# Shaping a nanobody against an ANTAR domain protein

The target is an ANTAR domain-containing protein from Actinomycetota, and the sequence used may be just one domain of it. Its binding site is largely helical, a hydrophobic patch bordered by arginines.

Target sequence: MTINPQHDVRPCRSDGPPVDVTTWRRCRLLEAGFATGLAARLAADHRVDIHALLQLVDRGCPPALAARILAPAGSAS

Starting nanobody: EVQLLESGGGEVQPGGSLRLSCAASGFTLSKYYTSWYRQAPGKQREWVSTILTDGDPDYAESVKGRFTISRDNAKNTLYLQMSSLRAEDTAVYYCAKLEIYYYSGGGPDFIFYWGQGTLVTVKP

Predicted structure:
Amino acid sequence: MTINPQHDVRPCRSDGPPVDVTTWRRCRLLEAGFATGLAARLAADHRVDIHALLQLVDRGCPPALAARILAPAGSAS
Amino acid sequence: EVQLLESGGGEVQPGGSLRLSCAASGFTLSKYYTSWYRQAPGKQREWVSTILTDGDPDYAESVKGRFTISRDNAKNTLYLQMSSLRAEDTAVYYCAKLEIYYYSGGGPDFIFYWGQGTLVTVKP
């Protein structure tokens, strides 16, 4: 089932020790439907307000479009 | 006052075409992200297409190659040209404006303005 050996694969688990901020951000984006690569890029970019992304997605905007609207161009693709 | 008024819906056979219009007043269309959404009976409203402020379009995967979003800045009107229509395209289609609102010490907040919708029925 696991097919991502080159990526940060730390699981998005609630029962372990606190994860670092970047992993926490990535997990929130994955839960909202962001694609794996996009979630990783957005989570790593400190300029990106993931709460704004999540709010826009919650209002019905798809994740890829939300990234195009709110994130710097390099992180949105 | 922001207003969005959709028109152009109707019944169509599978494989047919329709063009939807959204007449906007109270704001300049090209200054905002404007979109088409749709809602089929018993389903949540889903995104169809957006035209970005620079004019670049974006589409839901399910409609790519069949639908084209455009706008006419002189008429302040957004369009959705639909072709190769299928039964699953049956829905009420809504025009939407996204306003992004930045507060000092907070934000952004997102406000969607919606039209009343226009019904598209693709006969089985």

Numbering runs sequentially along each chain, not by an antibody scheme. All structures and outcomes here are computed, and none is measured in the laboratory.

At the start, the binder's CDR3 loop covers target L56 with L98, F110 and F112. Framework W47 and CDR2 residue T50 meet target L65, while binder L52 and D58 engage target R68, and CDR1 residue Y33 rests on target I69. Each design makes swaps in the parent, meaning the best nanobody so far.

## 1. F112W

Swapping F112 in CDR3 for tryptophan gives a far poorer predicted binder. The phenylalanine lies against target L56 and R59, but the variant cannot be placed reliably on the target. The larger ring may not fit these surroundings.

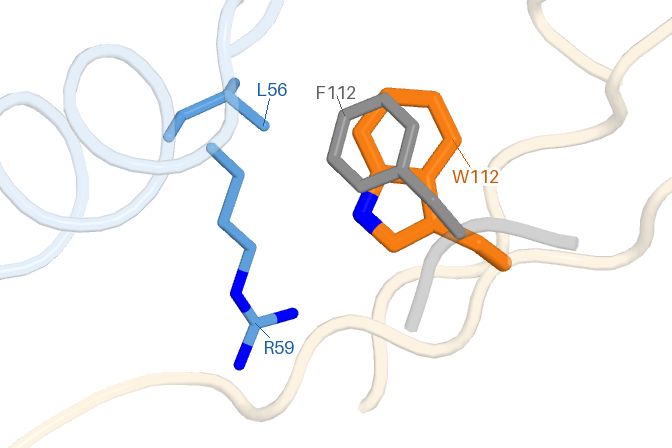
F112W beside target L56 and R59, with the old side chain gray, the new one orange and target residues blue. Throughout, dashed lines are the polar contacts of just the one model drawn; a bond that most other predictions lack is treated as absent in the text.

## 2. F112H

Histidine at the same position ranks far worse than the parent. No dependable complex emerges, and a smaller, more polar ring is plausibly a poor cover for target L56.

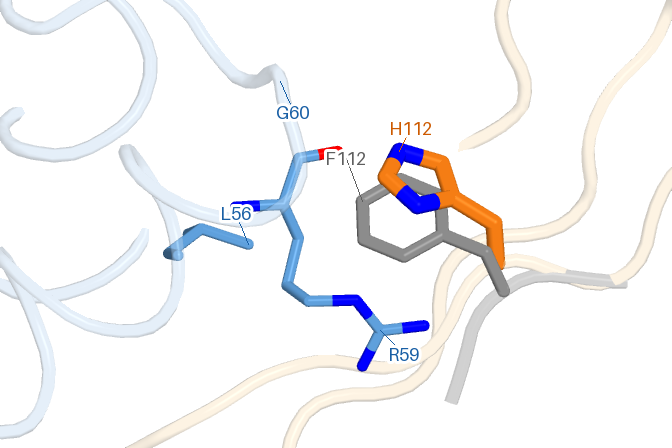
F112H overlaid on the parent's pose, with target L56, R59 and G60.

## 3. Y33I, T50V, F110G

With Y33I, T50V and F110G, one swap in each CDR, the design ranks far worse. In the parent, Y33 touches target I69 and T50 touches target L65. F110 contacts target A52, Q55, L56 and L70 and makes a backbone hydrogen bond to target R59. Removing that ring is a likely cost, though the new binding mode is uncertain and no swap is tested alone.

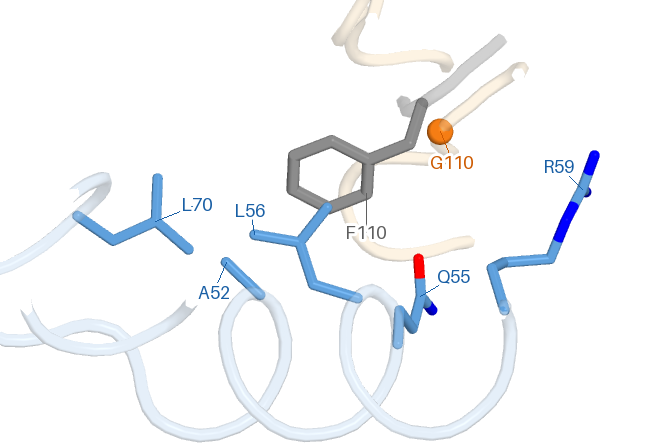
F110G with target A52, Q55, L56, R59 and L70.

## 4. D58W

D58W in CDR2 yields a better predicted binder, which becomes the parent. The aspartate's salt bridge to target R68 gives way to tryptophan packing against target A64, L65 and R68. Meanwhile, binder D54 picks up a salt bridge to that arginine. The loop thus appears to bury more nonpolar surface while still pairing the charge.

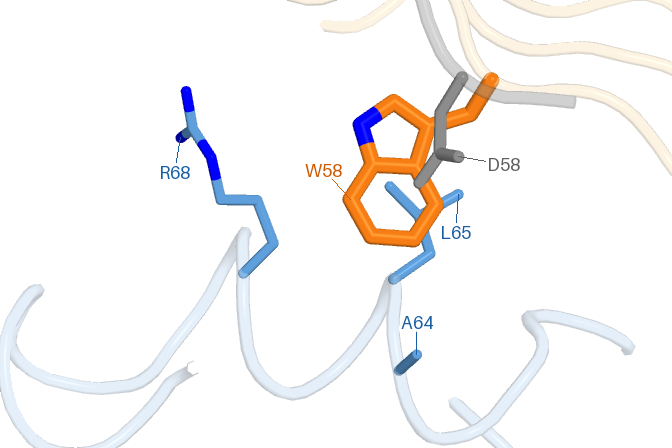
D58W with target A64, L65 and R68.

## 5. T50A, D56G, Y102L

The combination of T50A, D56G and Y102L ranks far worse. In the new parent, T50 meets target L65, D56 also bridges to target R68, and Y102 in CDR3 grazes target L70. The variant finds no convincing placement, perhaps because CDR2 gives up both packing and a charge.

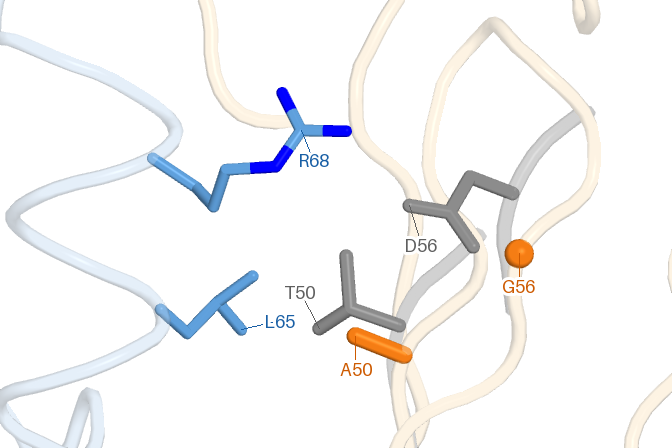
T50A and D56G with target L65 and R68.

## 6. L52E, W58V, I100F

A far poorer predicted binder results from L52E, W58V and I100F. Parent L52 leans on target R68, W58 spans target A64, L65 and R68, and I100 in CDR3 just reaches target I69 and L70. The new contacts cannot be trusted, but valine probably covers much less of the helix than tryptophan does.

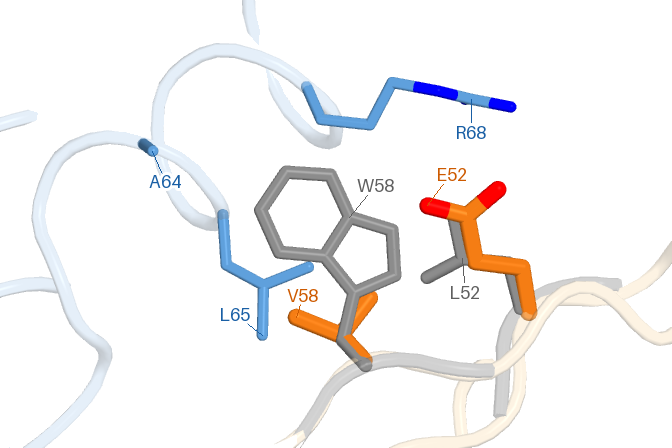
W58V and L52E overlaid on the parent's pose, with target A64, L65 and R68.

## 7. D54G, D56P, F110M

Together, D54G, D56P and F110M rank far worse. Both aspartates that pair with target R68 disappear, and a flexible chain replaces the ring over target A52, Q55, L56 and L70. Either loss could matter, and there is no reliable model of the complex to separate them.

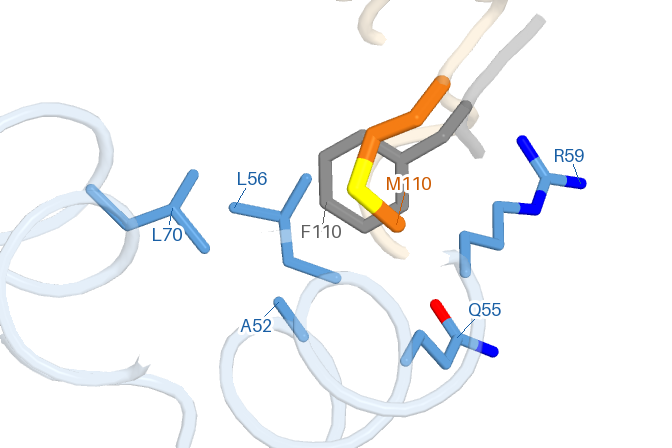
F110M with target A52, Q55, L56, R59 and L70.

## 8. D54K, I100L, F110L

The design carrying D54K, I100L and F110L is a poorer predicted binder. K54 has no stable partner, and D56 and W58 also lose target R68, which suggests charge repulsion. L100 settles on target I69, but L110 keeps only target L56, which binder L98 no longer touches.

The framework gains contacts: Y37 rests on target R59, while W47 meets target G60 and forms a backbone hydrogen bond with target R59. These apparently do not offset the losses.

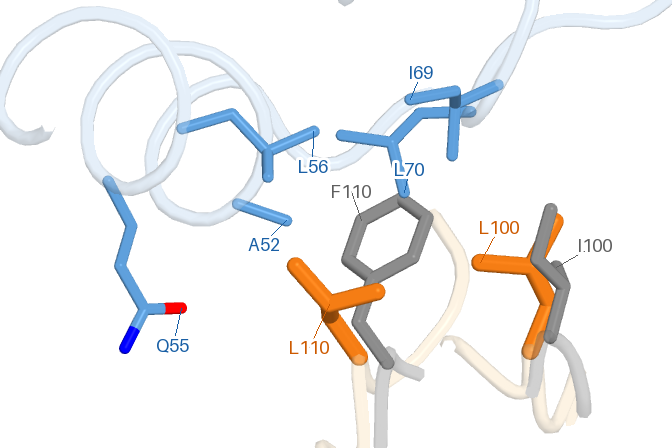
F110L and I100L, with the parent overlaid on the new pose, beside target A52, Q55, L56, I69 and L70.

## 9. G106H, F110L, F112W

The CDR3 swaps G106H, F110L and F112W rank better, and all are carried forward. H106, like the glycine, has no steady contact. L110 holds target A52, Q55 and L56 but releases L70, and W112 keeps target L56 and R59. Elsewhere, binder I100 now packs against target L70, binder P108 against target D49, and binder W47 against target G60.

Recall that F112W alone ranks far worse in the starting nanobody. A smaller residue at 110 may make room for the tryptophan, although H106 and the inherited W58 could also contribute.

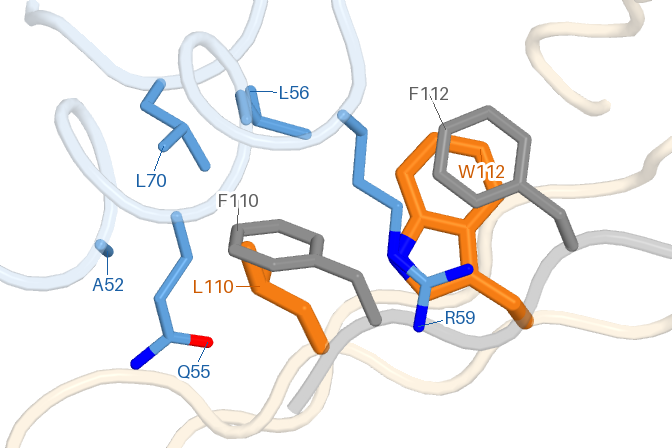
F110L and F112W with target A52, Q55, L56, R59 and L70.

## 10. Y33W, D56R, G107N

Introducing Y33W, D56R and G107N makes a far poorer predicted binder. In the parent, Y33 sits on target I69, D56 pairs with target R68, and G107 brushes target D49. The variant's placement is unresolved. An arginine facing target R68 may be repelled, and the larger ring at 33 may crowd the interface.

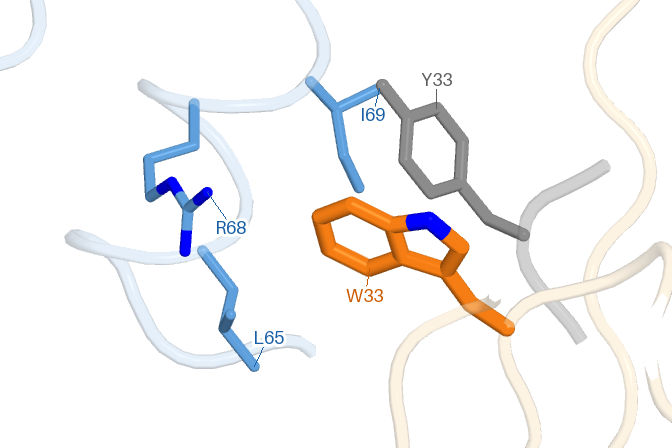
Y33W with target L65, R68 and I69.

## 11. S104P

S104P ranks about the same, so the parent stays. Neither serine nor proline holds a contact with the target, and this part of CDR3 seems to tolerate a stiffer backbone.

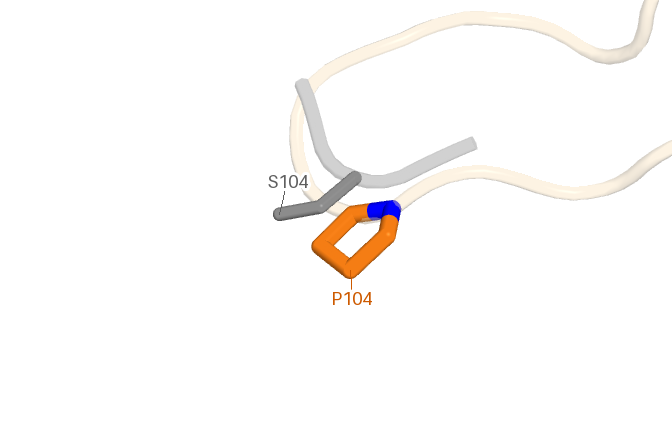
S104P, with no target residue near enough to draw.

## 12. I100L, Y102V, W112H

The ranking is far worse with I100L, Y102V and W112H. Parent I100 contacts target L70, Y102 skims it, and W112 covers target L56 and R59. No credible complex is found. Histidine at 112 is a suspect given design 2, but it is not isolated here.

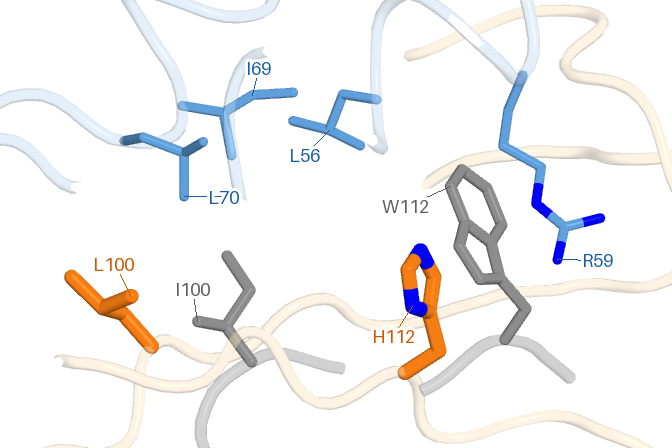
I100L and W112H with target L56, R59, I69 and L70.

## 13. Y102R, G107K, P108V

Y102R, G107K and P108V produce a better predicted binder, and it takes over as parent. V108 keeps the proline's packing on target D49 and A52 and adds a backbone hydrogen bond to D49. Proline lacks an amide hydrogen, so replacing it plausibly supplies the donor. Binder H106 also comes to rest on target R47.

R102 only grazes target I69 and L70, and K107 stays in glancing contact with target D49, though its positive charge may help there. The gain belongs to the swaps as a set.

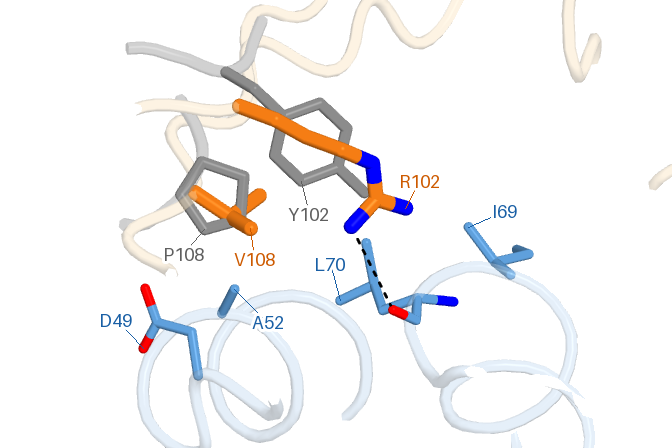
P108V and Y102R with target D49, A52, I69 and L70.

## 14. L52Q, L110F, W112D

After L52Q, L110F and W112D, the nanobody ranks far worse. Parent L52 lies on target L65 and R68, L110 on target A52 and L56, and W112 on target L56 and R59. Aspartate could in principle pair with target R59, but the variant has no trustworthy binding mode. Lost nonpolar cover at 52 and 112 is a reasonable explanation.

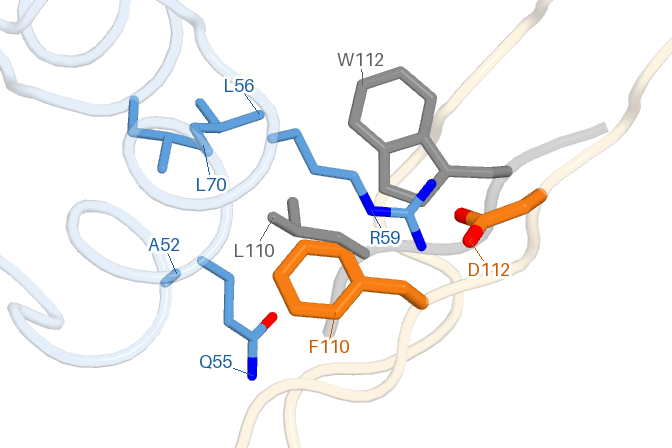
L110F and W112D overlaid on the parent's pose, with target A52, Q55, L56, R59 and L70.

## 15. T50S, V108H, W112Y

This design, with T50S, V108H and W112Y, ranks worse. H108 preserves the valine's packing and its hydrogen bond to target D49, as a backbone interaction allows. However, S50 scarcely reaches target L65, and Y112 keeps target R59 but loses L56. Thinner packing on both leucines probably accounts for the drop.

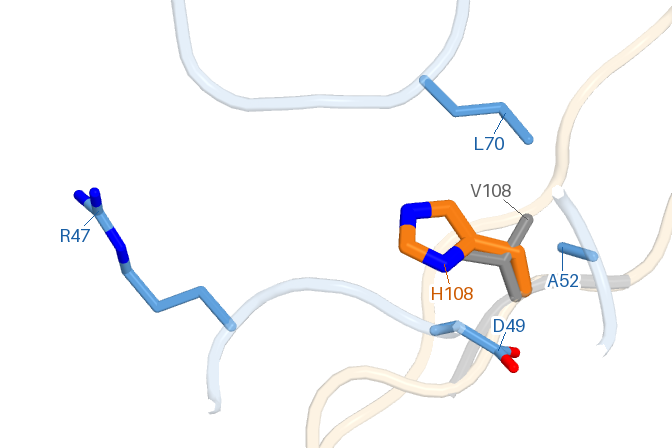
V108H with target R47, D49, A52 and L70.

## 16. Y33T, I100R, W112Y

Combining Y33T, I100R and W112Y gives a poorer predicted binder. T33 still touches target I69, while R100 retains target L70 and adds a hydrogen bond to the backbone of target I69. Y112 again loses target L56, suggesting that the added bond does not make up for the missing packing.

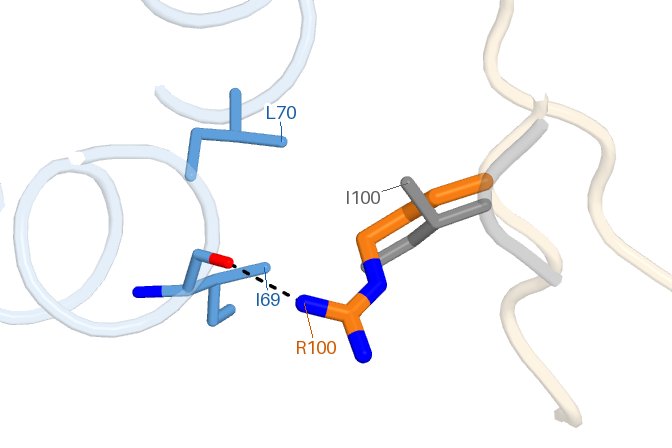
I100R with target I69 and L70.

## The final design

Design 13 is the best overall and a far better predicted binder than the start, though its modelled interface is only moderately certain. It carries D58W, Y102R, G106H, G107K, P108V, F110L and F112W.

Final nanobody: EVQLLESGGGEVQPGGSLRLSCAASGFTLSKYYTSWYRQAPGKQREWVSTILTDGDPWYAESVKGRFTISRDNAKNTLYLQMSSLRAEDTAVYYCAKLEIYRYSGHKVDLIWYWGQGTLVTVKP

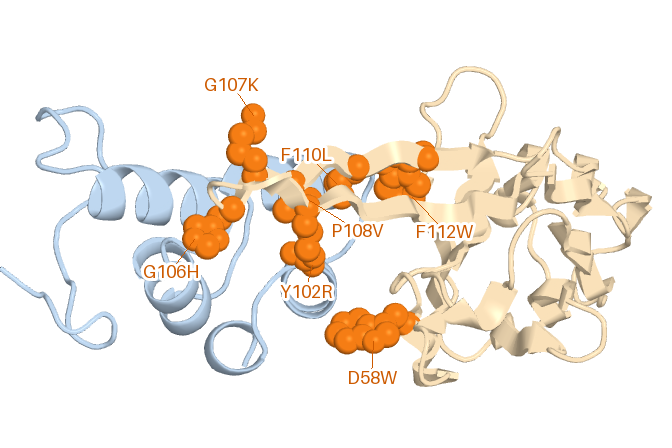
The whole final complex, with the target pale blue, the binder pale orange and side chains that differ from the start as orange spheres.

## What this target wants

The predictions favor nonpolar cover over target L56 and L65. Binder L110 and W112 supply it for the first, apparently as a pair, and binder W47, T50, L52 and W58 for the second. Of the retained swaps, only D58W is shown to help on its own. Binder Y33 and I100 extend the cover to target I69 and L70.

At the edges, the predictions favor acidic residues at binder 54 and 56 facing target R68, and a residue at 108 whose backbone can hydrogen-bond to target D49.

They disfavor histidine, aspartate or tyrosine at binder 112, glycine at 110, smaller side chains at 50, polar ones at 52, and positive charge at 54 or 56. Most of these warnings come from combined swaps, so they are tendencies, and a side chain's predicted value can depend on its neighbors.